# Substitutions in a minibinder against a bacterial DUF86 domain-containing protein

The target is a bacterial DUF86 domain-containing protein.

Target sequence: MELEARKLLEDIRLAADRITSFIAGESLDTFRANELLRSAVERQFEIIGEALHRLERFSPAIAARISDYRRIIAFRNILIHGYDIIDVEVVWDAASIKLSVLKRQVEELAQSS

Starting binder sequence: HIMTKTDLYFNLAEALNEEDGDDIELFVALKRALFDVFQRVKKGEETAVKILEEFFKKVEKEHAELLKNKKSFKKYEKLKKEARKILKKFDAQ

Modelled complex:
């Protein structure tokens, strides 16, 4: 695996770990009430989506092994360009439920045996 | 797999994702309107397909001039087909 792809996968992994840390001990209700927390989580999803976009351009075959990569890139575009159509429950569900699949797939790719 | 409301949001967001939109005004209107469809689906007032069809009638009426452009019309028709497929699957579960 080329160094650029490995770096992009590491950037995704680190951003996903930050989201997990940021929401530790939180609930949907506390997430709704905390604009600073929401901004921090959204920023990390923007980093993940940008890294996936670069990974798709650099190595489409590796990007294709991340099952939701198109959805995450589309989500990033909403976070940047569609601030008025961001749904807080969707962001919370992405962070609290969906993120684990991405983390596992990225770790499996980085371990390449 | 059961499509959650979050899955629906992401599927609709993916269907709208255009890197090189020629008719930005039409696609901004479509993004906002699909978000409105999503909010009504979350409330459970009607089937998702019925809400979507009402929306398409409104878009076609309000943006008829934009839809005269051949490229815009083809992109719009592709979006309609994709959104129907997503929402039919959501309703059927």
């Amino acid at each position: 695996m080329e160094l650029e792809a490995r770096k992009l996968l590491e950037d995704i992994r680190l951003a996903a770990d930050r989201i997990t840390s940021f929401i530790a001990g939180e609930s949907l209700d506390t997430f709704r009430a905390n604009e600073l927390l929401r901004s921090a989580v959204e920023r990390q999803f923007e980093i993940i989506g940008e890294a996936l976009h670069r990974l798709e351009r650099f190595s489409p075959a590796i990007a294709a092994r991340i099952s939701d990569y198109r959805r995450i890139i589309a989500f990033r575009n909403i976070l940047i360009h569609g601030y008025d159509i961001i749904d807080v429950e969707v962001v919370w569900d992405a962070a609290s439920i969906k993120l684990s699949v991405l983390k596992r797939q990225v770790e499996e790719l980085a371990q390449s045996s | 797999h059961i499509m959650t409301k979050t899955d629906l949001y992401f599927n609709l967001a993916e269907a709208l994702n255009e890197e090189d939109g020629d008719d930005i005004e039409l696609f901004v209107a479509l993004k906002r309107a699909l978000f409105d469809v999503f909010q009504r689906v979350k409330k459970g007032e009607e089937t998702a397909v019925k809400i979507l069809e009402e929306f398409f009638k409104k878009v076609e009426k309000e943006h008829a001039e934009l839809l005269k452009n051949k490229k815009s019309f083809k992109k719009y028709e592709k979006l309609k087909k994709e959104a129907r497929k997503i929402l039919k699957k959501f309703d059927a579960q």

All structures and effects described here are computed predictions, and binding has not been measured.

## Asn11His and Phe35Leu

Combining Asn11His in binder helix 1 with Phe35Leu in helix 2 makes predicted binding much weaker. In the parent sequence, Asn11 hydrogen-bonds to target Arg71 and Phe35 rests against target Ile85. The variant has no reliable placement on the target, and the effects of the two substitutions cannot be separated.

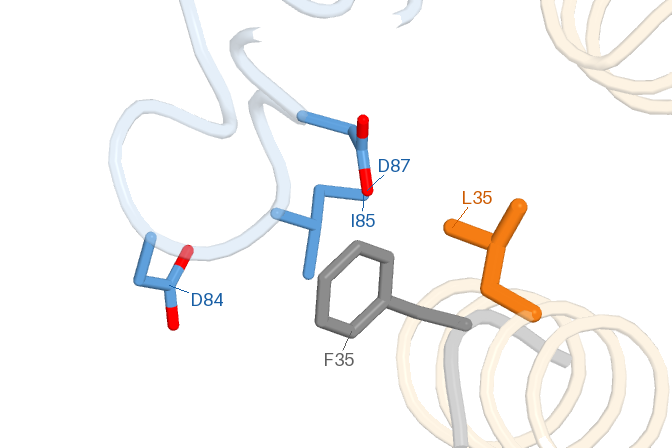
Phe35Leu is overlaid on the parent pose, with the old side chain gray, the new one orange, and target Asp84, Ile85 and Asp87 blue. Dashes in these pictures mark polar contacts in a single prediction; the text goes by what most predictions agree on, which may be fewer bonds.

## Tyr9Val

The helix 1 substitution Tyr9Val underperforms in silico. Tyr9 lies against target Phe75, Ile78 and Val90 and hydrogen-bonds to the Ile85 backbone, whereas valine reaches only Val90. The short side chain probably leaves this hydrophobic patch poorly covered, although contacts also shift elsewhere.

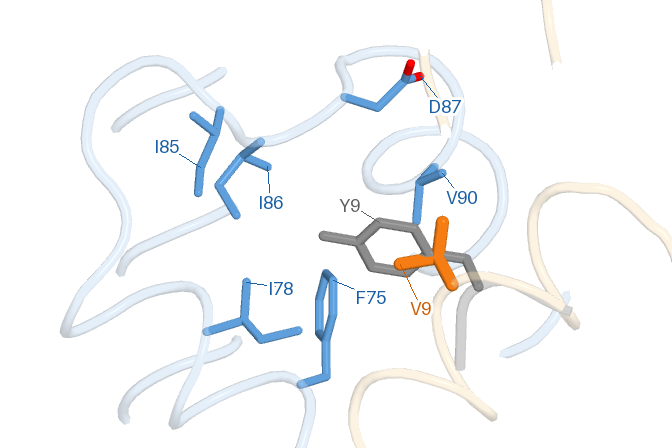
Tyr9Val is shown with target Phe75, Ile78, Ile85 and Val90.

## Lys31Glu and Arg32Val

With Lys31Glu and Arg32Val in helix 2, predicted affinity falls sharply. Lys31 only grazes target Ile85, but Arg32 forms a salt bridge with target Asp84. No dependable complex is predicted for the variant, perhaps because it removes positive charge and adds a carboxylate near an acidic target loop.

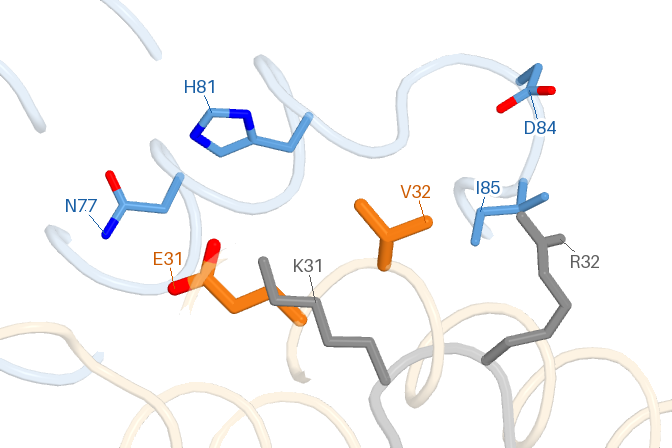
Lys31Glu and Arg32Val appear with target Asn77, His81, Asp84 and Ile85.

## Tyr9Glu and Arg32Trp

This trial pairs Tyr9Glu with Arg32Trp, and the predicted effect is strongly negative. The binder's position becomes uncertain. Glutamate would bring a charge to the hydrophobic patch that Tyr9 covers, and tryptophan cannot reproduce the salt bridge to target Asp84, so either could be responsible.

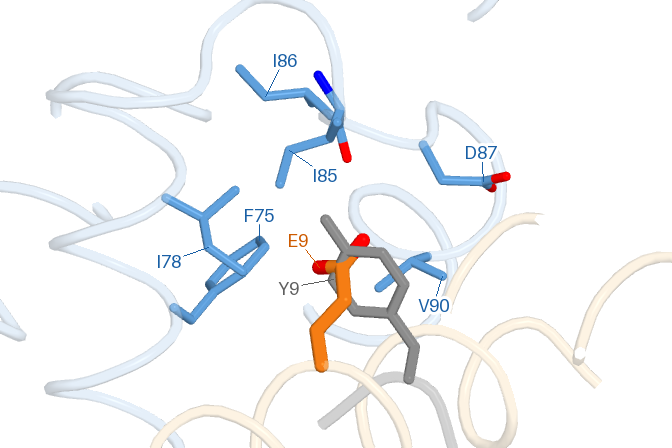
Tyr9Glu is overlaid on the parent pose beside target Phe75, Ile78, Ile85 and Val90.

## Phe10Tyr and Phe35Lys

Together, Phe10Tyr and Phe35Lys are expected to hurt badly. Phe10, in helix 1, sits among target Arg71, Phe75, Val90 and Ala94, while Phe35 covers target Ile85. Both substitutions add polarity where the parent sequence relies on nonpolar packing, which may explain why no well-defined binding mode emerges.

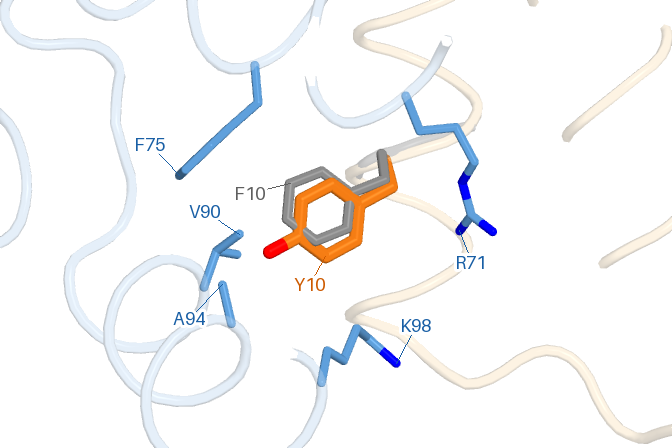
Phe10Tyr is shown with target Arg71, Phe75, Val90 and Ala94.

## Asp7Glu and Phe35Leu

Predicted binding is weaker with Asp7Glu and Phe35Leu. In helix 1, the salt bridge from Asp7 to target Lys98 gives way to a marginal contact, suggesting that side-chain length matters as well as charge. Leu35 still meets target Ile85, but binder Arg32 loses its bridge to target Asp84.

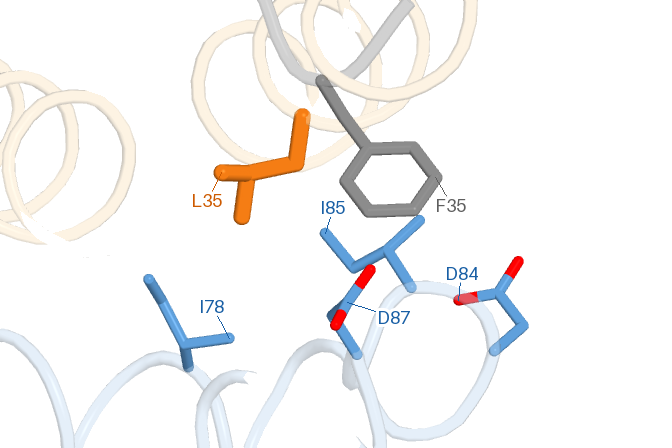
Phe35Leu appears with target Ile78, Asp84, Ile85 and Asp87.

## Phe38His

On its own, Phe38His in helix 2 has a large negative predicted effect. Phe38 lies across target Asp87 and Val90, and the histidine variant cannot be placed with confidence. The smaller, more polar ring probably covers this surface poorly.

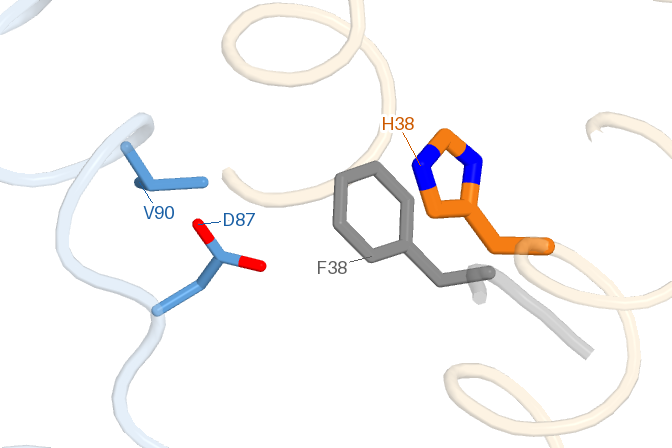
Phe38His is shown beside target Asp87 and Val90.

## Phe10Leu and Glu14Gln

The helix 1 pair Phe10Leu and Glu14Gln far outperforms the parent sequence in silico, and both are carried forward. Leu10 keeps target Arg71 and Phe75 but gives up Val90 and Ala94, while Gln14 meets target Arg70 and Arg71 as glutamate does. Binder Tyr9 gains packing against target Asp87, and binder Ala13 against target Ile78. A smaller residue at position 10 may let the helix settle better, but neither substitution is tested alone.

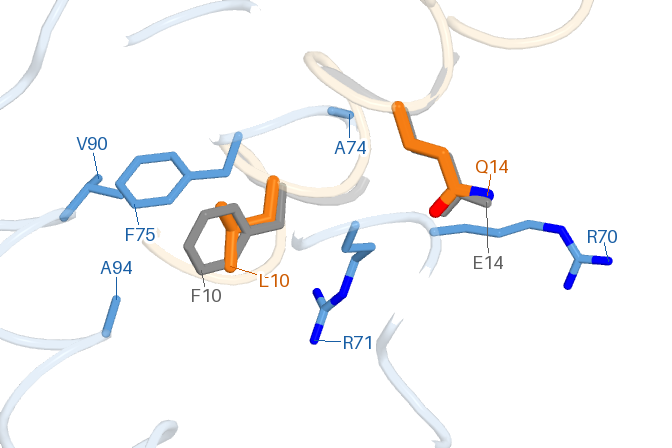
Phe10Leu and Glu14Gln appear with target Arg70, Arg71, Phe75, Val90 and Ala94.

## Asn11Asp and Lys31Gln

When Asn11Asp and Lys31Gln enter the new parent sequence, predicted affinity falls. Asp11 turns the hydrogen bond with target Arg71 into a salt bridge. Lys31, which now contacts target Ile85 and hydrogen-bonds to the His81 backbone, yields to a glutamine lying against target Ile78. Binder Tyr9 also loses target Phe75, and these losses may outweigh the added charge pair.

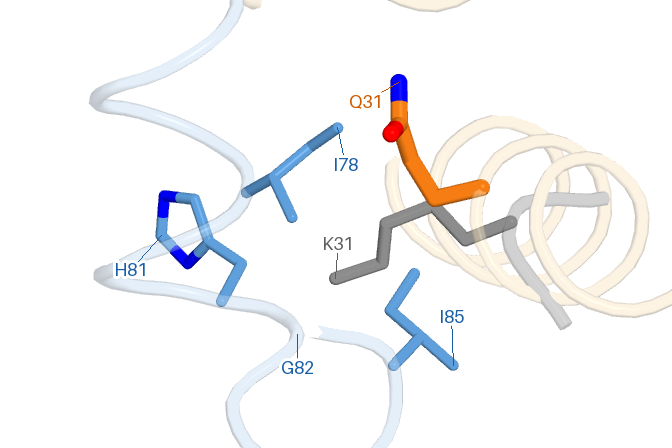
Lys31Gln is shown with target Ile78, His81, Gly82 and Ile85.

## Leu10Lys and Glu18Ile

Leu10Lys with Glu18Ile, both in helix 1, underperforms by a wide margin in silico. The variant has no trustworthy bound arrangement. Glu18 lacks a persistent target contact in the parent sequence, whereas Leu10 touches target Arg71 and Phe75. A positive charge beside that arginine is a plausible cause, though this trial does not isolate it.

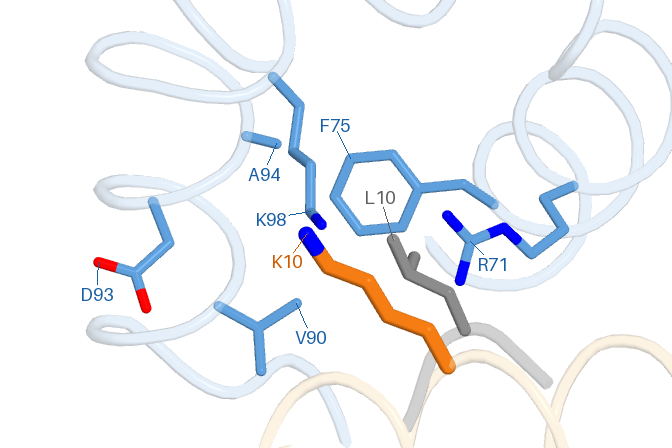
Leu10Lys is overlaid on the parent pose near target Arg71, Phe75, Val90 and Lys98.

## Lys31Ala and Phe35His

Lys31Ala and Phe35His are jointly expected to help, and both join the parent sequence. Ala31 gives up the hydrogen bond to target His81 and only brushes Ile78 and Ile85. His35 keeps the packing against target Ile85 and hydrogen-bonds to its backbone, which phenylalanine's side chain cannot do. Binder Tyr9 loses its own bond to that backbone and its contact with target Asp87.

Binder Phe27 now reaches target Asn77 and His81, and binder Arg32 reaches target Ile85. The gain may therefore reflect a closer fit along helix 2.

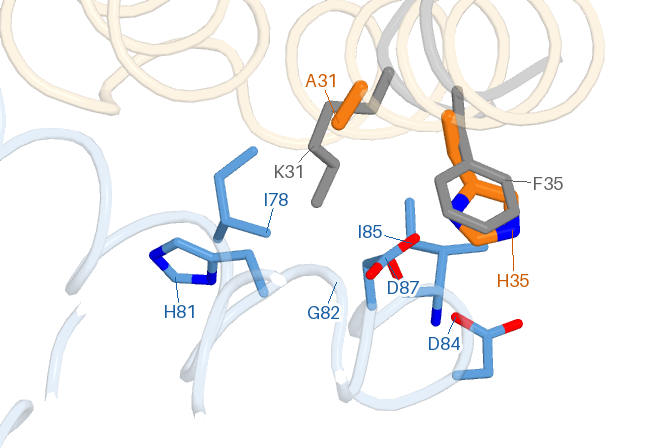
Lys31Ala and Phe35His appear with target Ile78, His81, Asp84 and Ile85.

## Thr6Ser and Ile24Lys

Thr6Ser in helix 1 and Ile24Lys in helix 2 leave predicted binding far weaker. Ser6 retains threonine's packing and hydrogen bond with target Asp93 and adds contacts with Val90 and Lys98. Position 24 trades a glancing contact with target His81 for a hydrogen bond to Tyr83, and binder Lys5 gains salt bridges.

However, binder Tyr9, Gln14 and Phe27 lose their packing against target Phe75, Arg70 and Asn77, respectively. The added polar contacts apparently do not compensate.

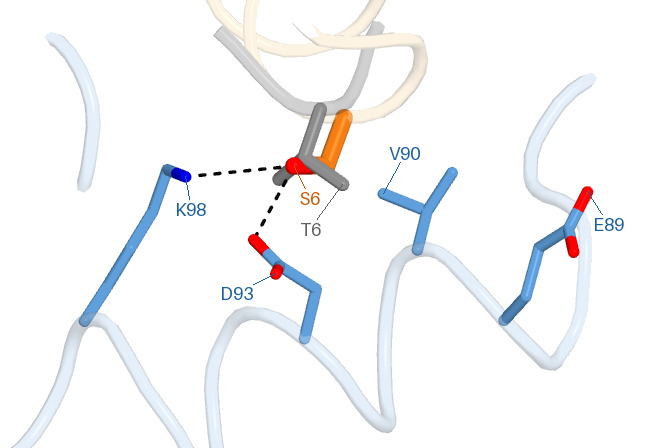
Thr6Ser is shown with target Glu89, Val90, Asp93 and Lys98.

## Arg32Met and Leu34Phe

For Arg32Met and Leu34Phe in helix 2, the predicted effect is markedly negative. Methionine loses the salt bridge to target Asp84 and most of the contact with Ile85, while neither residue at position 34 engages the target steadily. The lost bridge is a likely cause, although the bulkier Phe34 could also disturb the binder itself.

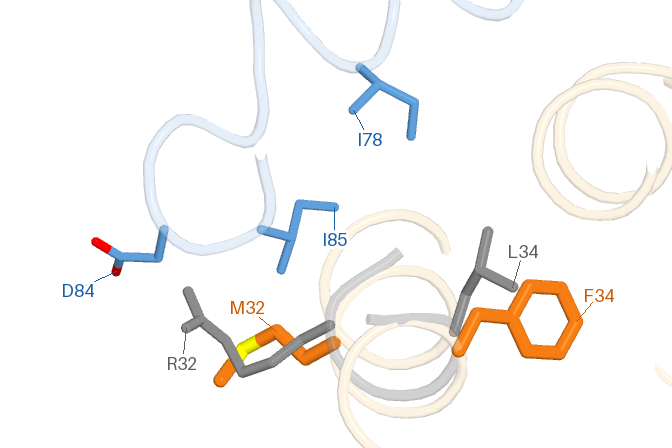
Arg32Met and Leu34Phe appear with target Ile78, Asp84 and Ile85.

## Asn11Glu

With Asn11Glu alone, predicted affinity falls steeply. The hydrogen bond to target Arg71 becomes a salt bridge with added packing, so the contacts do not explain the result. Taken with the earlier Asp11 variant, it suggests that a neutral amide suits this position better than an acid.

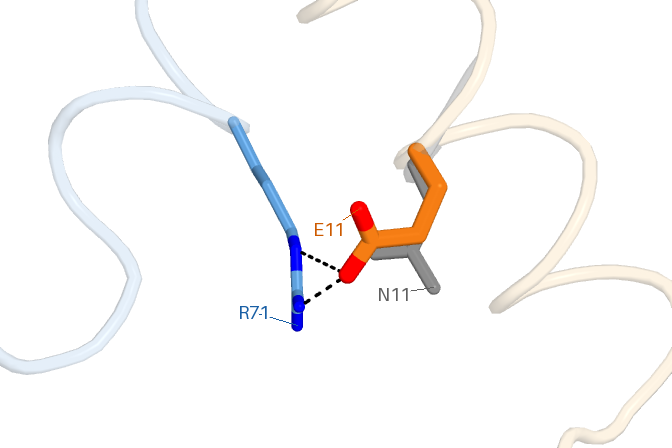
Asn11Glu is shown beside target Arg71.

## Gln14Lys and Asn69Ser

Gln14Lys and Asn69Ser are expected to hurt substantially. Lys14 preserves the packing against target Arg70 and Arg71, and position 69, in a binder loop, has no lasting target contact before or after. Repulsion between the lysine and those arginines is a reasonable but unproven explanation.

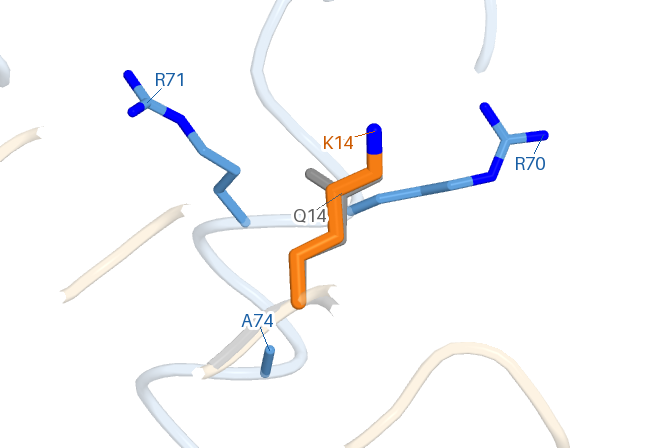
Gln14Lys appears with target Arg70, Arg71 and Ala74.

## Asp20Val

The helix 1 substitution Asp20Val makes predicted binding stronger and is carried forward. Neither side chain contacts the target consistently, so direct contacts do not account for the gain. An indirect effect on the binder's conformation or net charge is possible.

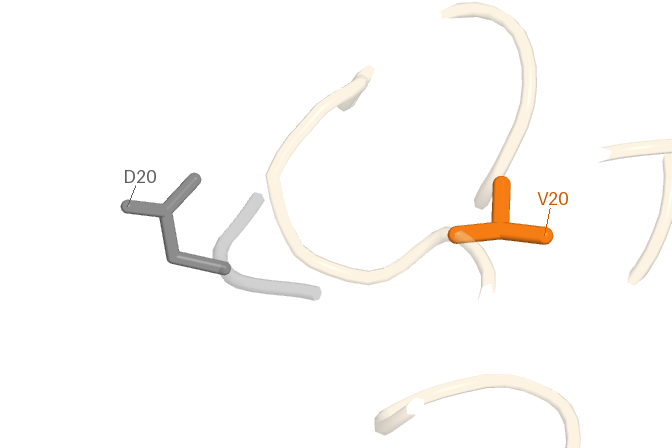
Asp20Val is shown with the old binder overlaid on the new pose and no target residue close enough to draw.

## Leu10Arg

Leu10Arg greatly underperforms the parent sequence in silico. Leucine's packing against target Arg71 and Phe75 gives way to an unresolved binding mode. This single substitution echoes the Lys10 variant and suggests that the site tolerates long, positively charged side chains poorly.

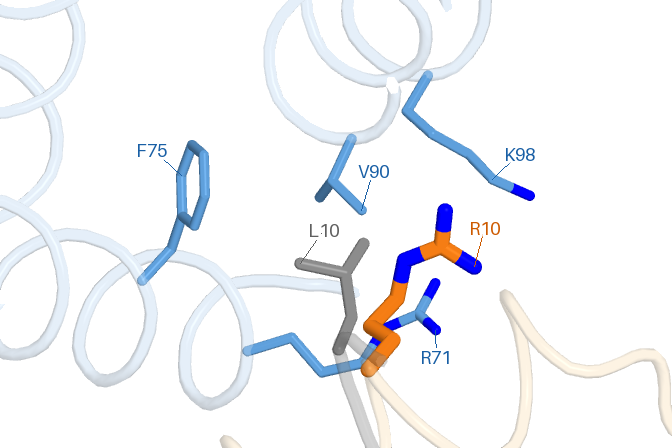
Leu10Arg is overlaid on the parent pose near target Arg71, Phe75, Val90 and Lys98.

## Ala13Pro and Leu16Ser

Ala13Pro and Leu16Ser have a strongly negative predicted effect. Ala13 lightly touches target Ala74 and Ile78, Leu16 skims the same isoleucine, and the variant cannot be positioned reliably. Proline may distort helix 1, while serine may weaken its hydrophobic packing.

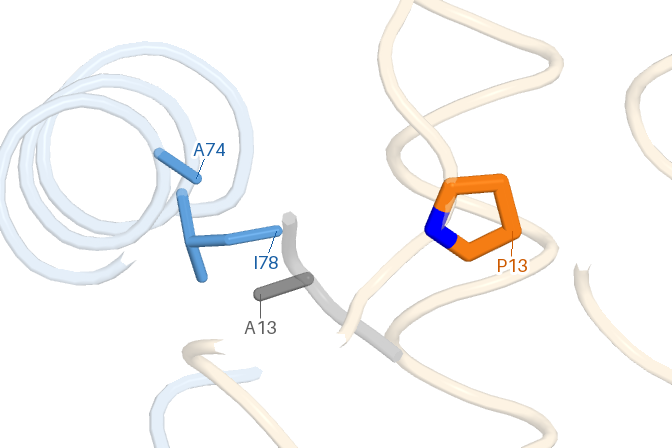
Ala13Pro is overlaid on the parent pose beside target Ala74 and Ile78.

## The final design and what the predictions favor

The best design carries Phe10Leu, Glu14Gln, Asp20Val, Lys31Ala and Phe35His. It far outperforms the start in silico, and its interface is predicted with confidence.

Final binder sequence: HIMTKTDLYLNLAQALNEEVGDDIELFVALARALHDVFQRVKKGEETAVKILEEFFKKVEKEHAELLKNKKSFKKYEKLKKEARKILKKFDAQ

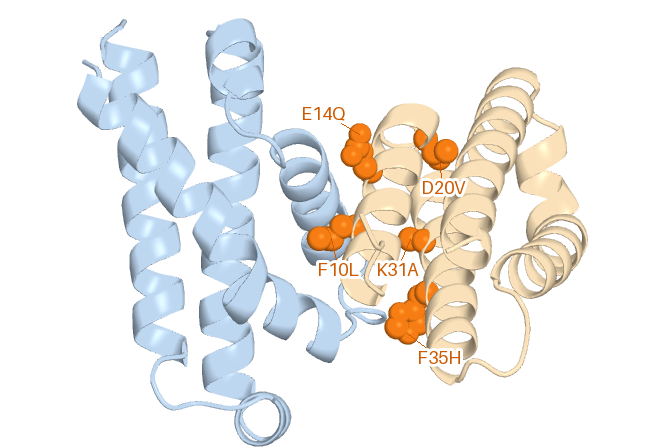
The final complex shows the target in pale blue and the binder in pale orange, with side chains that differ from the start as orange spheres.

On binder helix 1, the predictions favor a large aromatic residue, Tyr9, against target Phe75 and Val90, and a nonpolar Leu10 against target Arg71 and Phe75. Neutral amides at binder positions 11 and 14 suit the surface around target Arg70 and Arg71. Binder Thr6, Asp7 and Asn17 supply polar contacts to target Asp93, Lys98 and Asn77, respectively.

On helix 2, they favor Arg32 paired with target Asp84, His35 at target Ile85 alongside a small binder Ala31, and Phe38 over target Asp87 and Val90. Binder Phe27 covers target Asn77, Ile78 and His81, while binder Lys42 bridges to target Asp87 and Glu89. Outside the direct contacts, valine is preferred to aspartate at binder position 20.

Single substitutions argue against valine at binder position 9, arginine at 10, glutamate at 11 and histidine at 38. With less certainty, paired substitutions argue against positive charge at 14, proline within helix 1 and removal of Arg32. Overall, the predictions favor preserving the nonpolar packing and existing salt bridges over adding new charge pairs.